# An antibody interface on a bacterial isopropylmalate/homocitrate/citramalate synthase

The binder covers a surface of strands, helices and loops, where charged residues lie beside aromatic and aliphatic ones. The target is a bacterial isopropylmalate/homocitrate/citramalate synthase, possibly a single domain of it, and the binder is an antibody Fv. All structures and changes in binding described here are computed, not measured.

Target sequence: MKGVEIVKAYYNSFNQKDWQGMLDLLDENIRHESNQGDVRVGKEKFTAFLQKMDESYEETLTDMVFLAEETGTRVAVEFVVNGIYKKGEEGLPEAHGQTYVLPAGAFLEVKDGKITRVTTYYNLTLWIELVSK

Starting design: VH: EVQLVESGGGLVQPGGSLRLSCAASGFTISSYKMHWVRQAPGKGLEWVASINLNLGITSYADSVKGRFTISADTSKNTAYLQMNSLRAEDTAVYYCARDRNVYVERTGGKLAVAIGYWGQGTLVTVSS VL: DIQMTQSPSSLSASVGDRVTITCRASQSIIIFLAWYQQKPGKAPKLLIYSATSLQSGVPSRFSGSRSGTDFTLTISSLQPEDFATYYCQQYLRTPLTFGQGTKVEIK

Predicted structure:
């Protein structure tokens, strides 16, 4: 399966809230980089992240554009996050179900039919502003 | 325990120079932004300078730009403020300070949200 | 630059009173607002960060609130140890700026 097809399946599973479907596409030693935070390695940490995100947010990705270099090893994705802020975190605005529309992107690596890295970027300050209203 | 200990304050004539030191313990200064904040006698707080050691970025208040230099020596876990061309209006207690960070689950990283930890201050008197 | 206008400059209150101090930013700072307490001869102490979040070890009688660019520090029941000067400060961007301070005196 070409890298872009795997990445499309990954984000389709995300939009269906099929967390196991996402995890099945990941390498056991998946490197997860979320918006310039610390690197988290392995499916156990990725699963914990998904659980925490599912508690706090309900997000659906739209307007997805998938780009790949010739070998299909490196994939980039542009998208729009449409979200609901359900549960707050220390030091962030209180959650009261406010909605947000946030441009974002990701860079992924694919080897041997598995995603080996997911790096997601968005403007954190903008997100804080969108949920502060 | 986070501790910040300033030193190097004293009496200096206008036009003179002075170097302040801020010895940090309980954390590694390369992991945080460090600040200098001053308070003239009987007056409010004024931010002076900041350094982000990871990015190598410094910033200064307009009142001190070109005269003061913030720096750090990570091997000594110490921040510095070099003060040149001192003026009477630079008379103040100078505080060294470190960021208050929060952990953000959606990034897996830190976000600086305030100045969280302050030293005891060191007095600089510029007599005219 | 972002100016922080704090009011009142001083106030007198009795133990047990509810005290409010206000701070206005000249432009949006989102939630990047901190409150500090400073006693004579001492360094400032962080009370509130992110406009409404209570710093560890700070009594629950302290609270912060935000409405747009207007911020409020509230002491629900003033205690004798709350005699101090209070400062707001924005942390959105440099130059970092403080309000001029509010001196709270206990009658």

Binder residues are labelled HC (heavy chain) or LC (light chain) and numbered sequentially along each chain; unlabelled residues are the target's. Each variant is compared with its parent, the best design so far.

## The HC CDR3 loop

HC Y103->D + R106->Y + G109->R brings a large predicted loss. HC D103 gives up tyrosine's hydrogen bond to R40, and HC Y106 reduces a salt bridge with E59 to a hydrogen bond. New contacts from HC R109 to Q36 and D38 apparently cannot compensate.

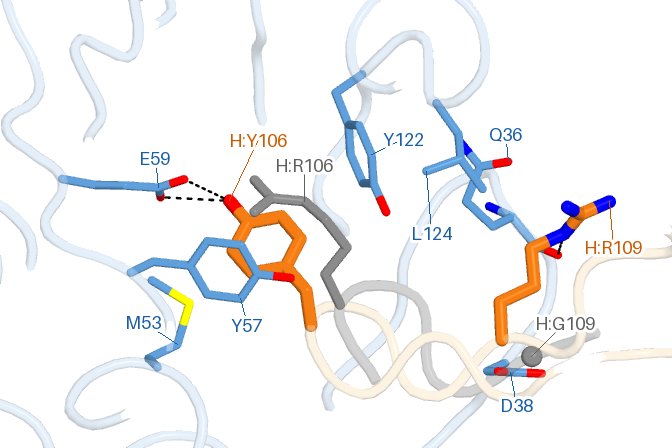
HC R106->Y + G109->R near Q36, D38, Y57 and E59, with old side chains gray, new ones orange and target residues blue. These views use one predicted model apiece and draw its polar contacts as dashes; the discussion ignores those that don't recur across predictions.

HC V104->I + G108->L is predicted to be advantageous and becomes the parent. HC I104 keeps the contact with L92. HC L108 retains glycine's backbone hydrogen bond with D38 and adds a side chain against H32, E33, R40 and F49. Filling this space probably helps, though neither change is tested alone.

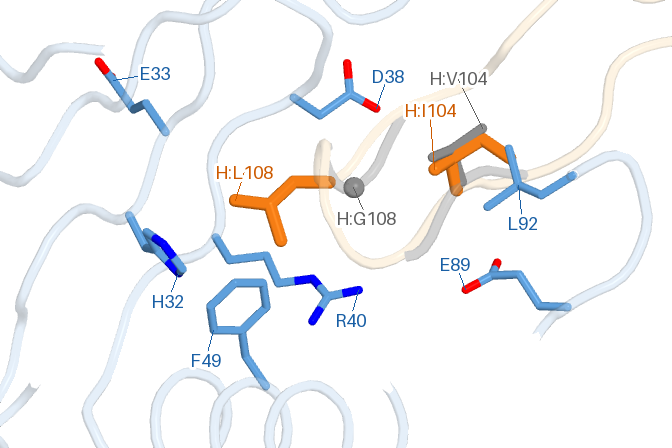
HC G108->L + V104->I with H32, E33, R40, F49 and L92.

## The acidic target loop and the aromatic pocket

LC Y49->L + S50->N ranks far lower. LC N50 preserves the hydrogen bond to the G91 backbone, but LC L49 loses both tyrosine's hydrogen bond and its packing with E90. This framework tyrosine may help hold the target loop.

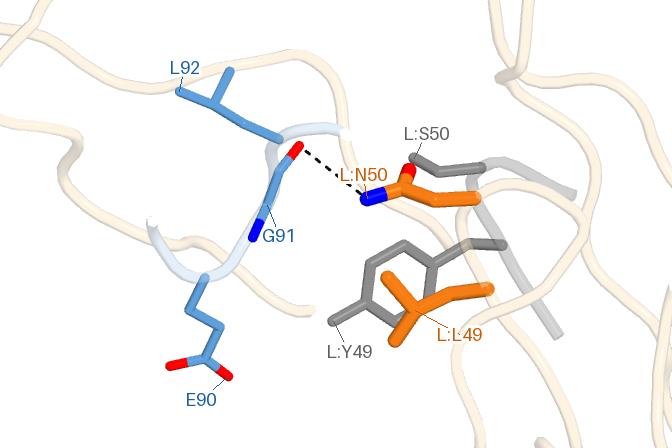
LC S50->N + Y49->L beside E90, G91 and L92.

With HC V102->Y + R106->Y, predicted binding is weaker. HC Y102 rests against E90 and G91, but E90 loses its bonds to HC R100 and LC Y49. HC Y106 sits among M53, Y57 and W127 and hydrogen bonds to E59 and Y100, yet cannot form arginine's salt bridge. The pocket seems to prefer a cation.

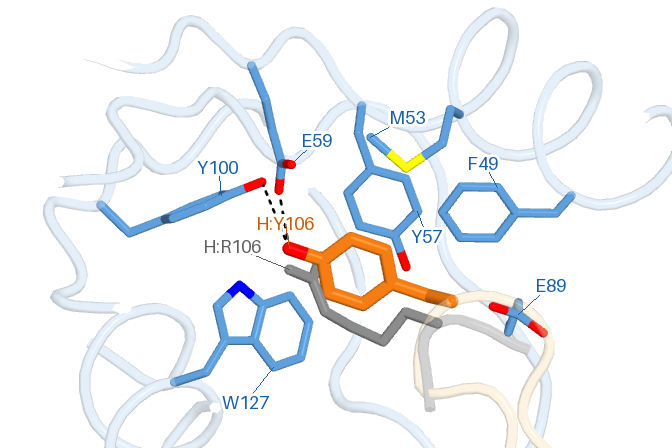
HC R106->Y among M53, Y57, E59, Y100 and W127.

## The middle of HC CDR3

HC E105->D + L111->I is strongly disfavored by the calculation, which cannot place the binder reliably. In the parent, HC E105 pairs with R40 and HC L111 touches L124. The shorter aspartate may fail to reach R40, but the uncertain structure cannot confirm this.

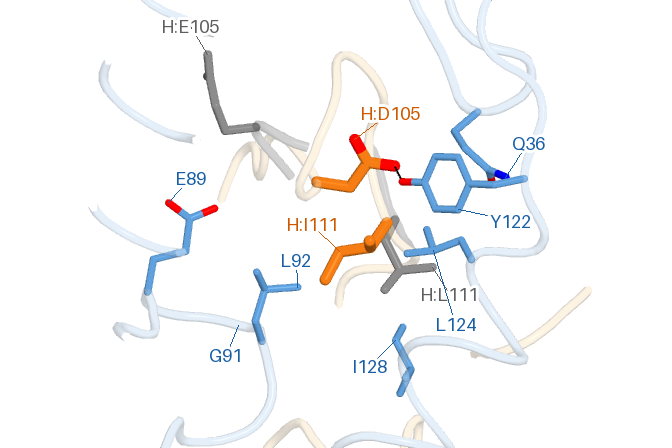
HC E105->D + L111->I with E89, L92, Y122 and L124.

HC E105->Y + R106->K is predicted to be severely damaging. HC K106 keeps the salt bridge to E59, whereas HC Y105 lies against F49 and K52 without glutamate's salt bridge to R40. The missing negative charge is the likelier cause.

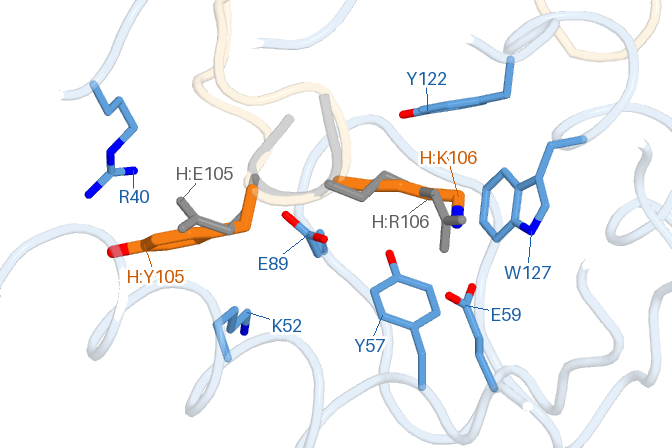
HC R106->K + E105->Y with R40, K52, Y57, E59 and W127.

HC L108->S + L111->R ranks lower. Serine keeps the backbone bond with D38 and hydrogen bonds to R40, but gives up leucine's broad packing, while HC R111 only grazes L124. A small polar group appears a poor substitute for this nonpolar contact.

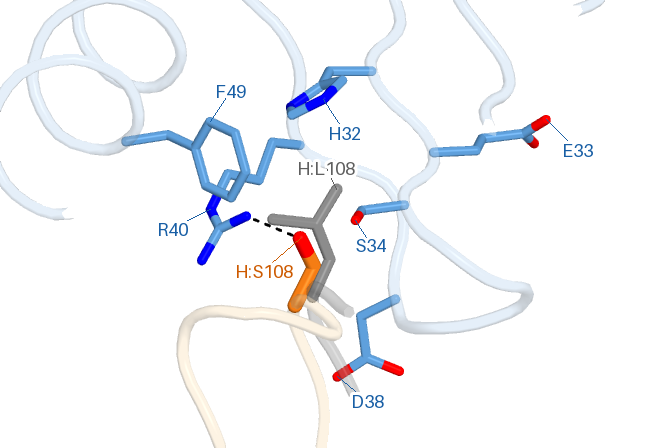
HC L108->S beside H32, E33, R40 and F49.

For HC L108->R + LC S50->R, the predicted loss is large. HC R108 hydrogen bonds to H32 and still touches F49, but puts a positive charge beside R40, which may be costly. LC R50 also loses serine's hydrogen bond to the G91 backbone.

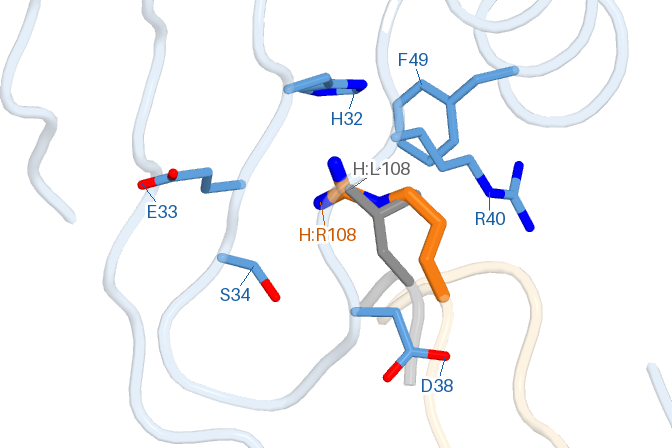
HC L108->R with H32, D38, R40 and F49.

HC R106->K + T107->A + K110->W yields a predicted gain and is carried forward. Lysine keeps the E59 salt bridge and the aromatic neighbours, and adds a backbone bond to E89. HC A107 still meets S34 and L124, while HC W110, like the lysine before it, merely brushes Q36. Elsewhere, HC Y103 gains contacts with D38 and R40. No single change can be credited, but lysine's success here suggests that tyrosine at HC 105 drove the earlier pair's loss.

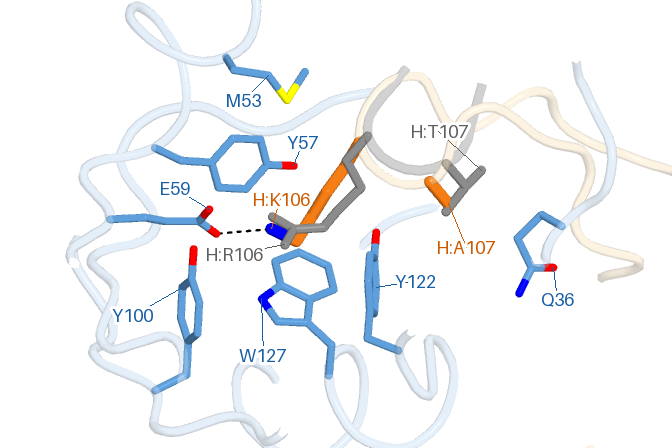
HC R106->K + T107->A with Q36, Y57, E59, Y122 and W127.

## The periphery and the strand face

HC N52->D + A114->G is favored by the calculation and becomes the parent. Neither position contacts the target consistently, before or after. HC I104 now reaches G91, while HC L111 leaves L124 and LC S50 loses its bond to G91. These contacts do not explain the gain.

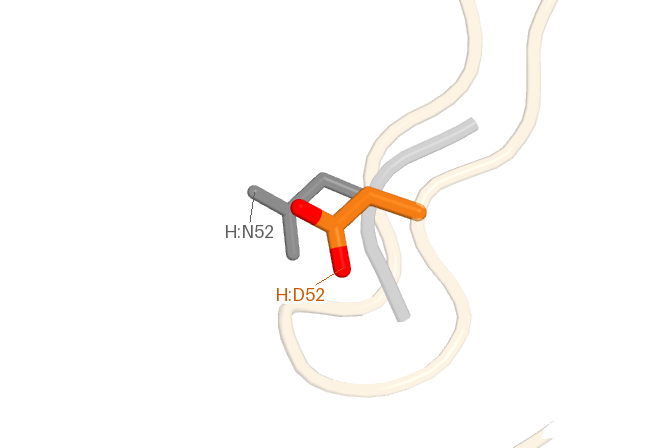
HC N52->D, with no target residue close enough to draw.

Predicted binding is much weaker with HC L108->F + LC I31->L + LC S50->L. Phenylalanine covers leucine's patch and adds a backbone bond with G37, while the LC contacts change little. However, HC Y103 no longer lies against R40, and HC R100 loses its salt bridge to E90. The larger ring may displace the loop.

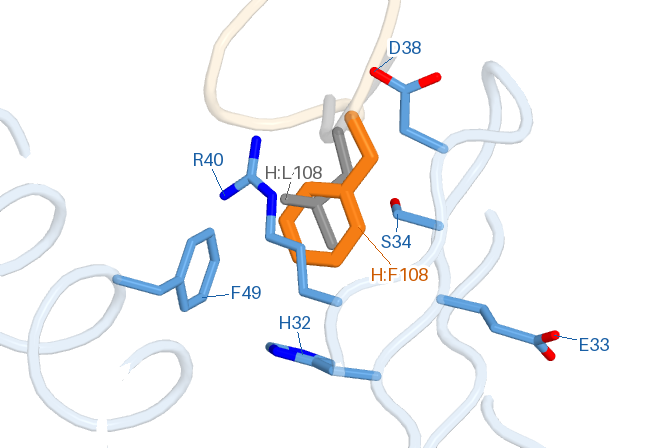
HC L108->F against H32, S34, D38, R40 and F49.

HC V102->K + Y103->D ranks far lower, with no dependable binding geometry. The changes remove a valine that touches E90 and a tyrosine that both contacts and hydrogen bonds to D38 and R40. Aspartate offers much less surface and might be repelled by D38.

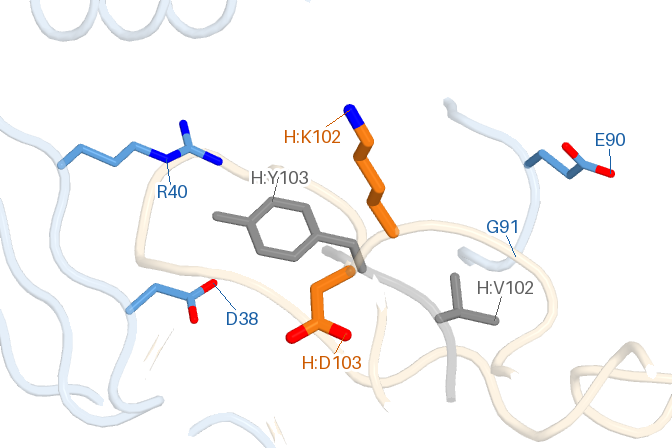
HC Y103->D + V102->K near D38, R40, E90 and G91.

## The charged patch and the LC edge

A large predicted loss follows HC I104->L + HC E105->Y + LC I31->N. Tyrosine again touches F49 and K52 but forfeits the R40 salt bridge. HC L104 loses contact with G91, and LC N31 only skims P93 and I128, where isoleucine fits closely. Both charge pairing and packing probably suffer.

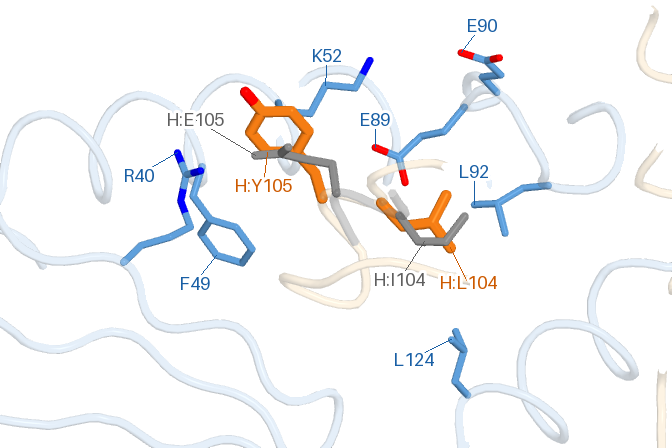
HC E105->Y + I104->L with R40, F49, K52 and L92.

HC E105->W + LC I30->Y is also strongly disfavored by the calculation. Tryptophan spreads across R40, A48, F49, K52 and E89, but the salt bridge disappears, as do the contacts of HC Y103 with R40. LC Y30 hydrogen bonds to E129 but leaves I128. Added surface seems not to replace the charge.

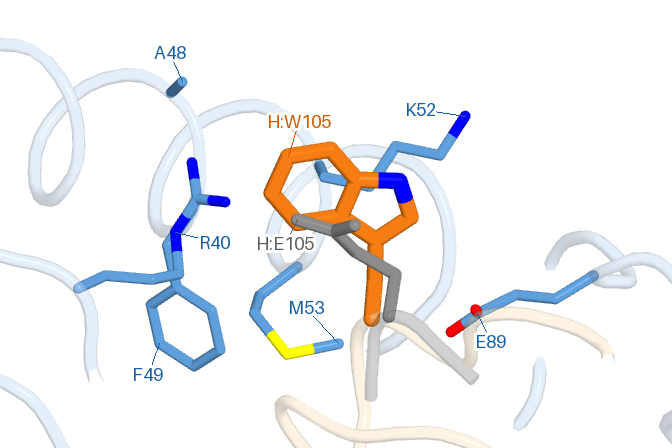
HC E105->W among R40, A48, F49, K52 and E89.

HC Y103->D + LC I30->L + LC S50->E is predicted to be highly damaging, and the binder's placement is uncertain. The tyrosine spanning D38 and R40 is again removed, and LC E50 could bring negative charge near the acidic target loop. Either explanation is tentative.

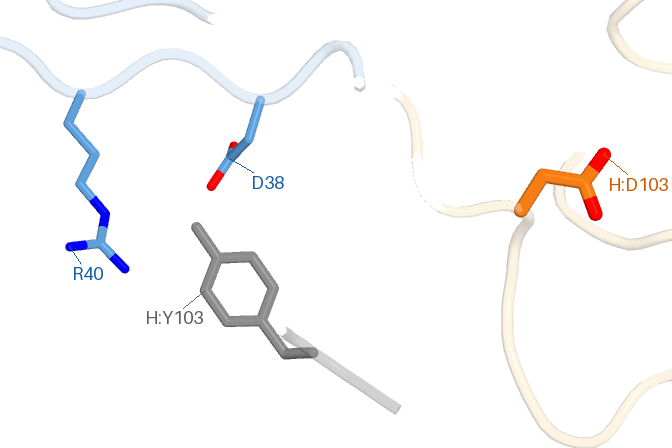
HC Y103->D near D38 and R40, with the variant laid onto the parent's pose.

HC E105->D + LC I30->Y ranks far below the parent. Aspartate pairs with K52 instead of R40 and sits close to the like-charged E89, while LC Y30 again trades I128 for a hydrogen bond to E129. Charge alone may be insufficient at HC 105 without glutamate's reach.

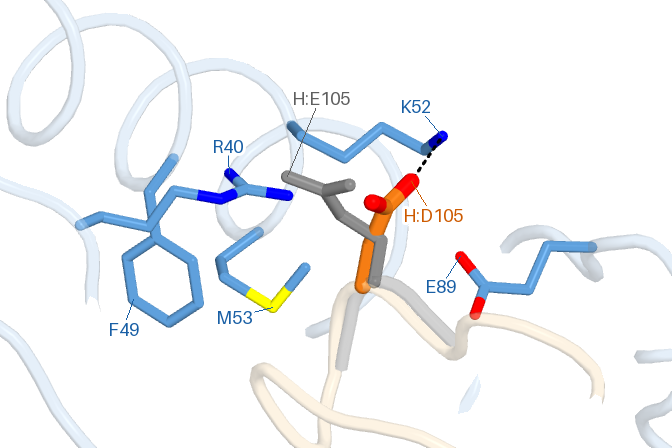
HC E105->D with R40, K52 and E89.

HC Y103->S + LC Y49->D produces a large predicted loss and no trustworthy complex. Serine is probably too small to span D38 and R40, and aspartate replaces a hydrogen bond donor to E90 with a like charge.

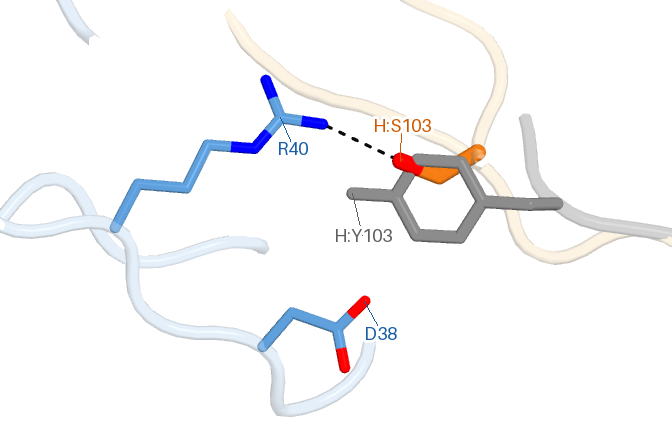
HC Y103->S beside D38 and R40.

## The interface as a whole

The best design carries HC N52->D + V104->I + R106->K + T107->A + G108->L + K110->W + A114->G, with the LC unchanged. It ranks far above the starting design, and its interface is modelled with confidence.

Final design: VH: EVQLVESGGGLVQPGGSLRLSCAASGFTISSYKMHWVRQAPGKGLEWVASIDLNLGITSYADSVKGRFTISADTSKNTAYLQMNSLRAEDTAVYYCARDRNVYIEKALGWLAVGIGYWGQGTLVTVSS VL: DIQMTQSPSSLSASVGDRVTITCRASQSIIIFLAWYQQKPGKAPKLLIYSATSLQSGVPSRFSGSRSGTDFTLTISSLQPEDFATYYCQQYLRTPLTFGQGTKVEIK

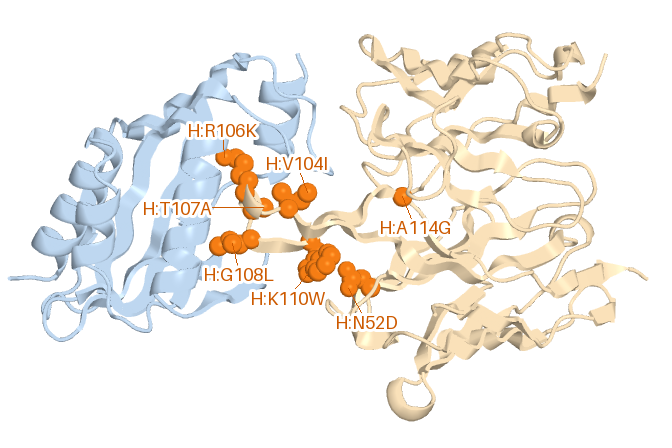
The final complex, with the target pale blue, the binder pale orange and side chains that differ from the start as orange spheres.

Because changes always come in groups, preferences at single positions are inferences. The predictions favor an interface carried by HC CDR3: tyrosine at HC 103 across D38 and R40, glutamate at HC 105 reaching R40, and lysine or arginine at HC 106 pairing with E59 among aromatic residues. At HC 108 they favor leucine, a medium nonpolar side chain against H32 and F49. Around this core, the favored designs keep HC R100 and LC Y49 on E90, a branched aliphatic residue at HC 104 on L92, and LC I30 and I31 against I128.

The calculations argue against small polar residues at HC 103, aspartate or aromatics at HC 105, tyrosine at HC 106, serine, arginine or phenylalanine at HC 108, and replacing LC Y49. Extra bulk is not predicted to pay when it costs a salt bridge to R40, E59 or E90.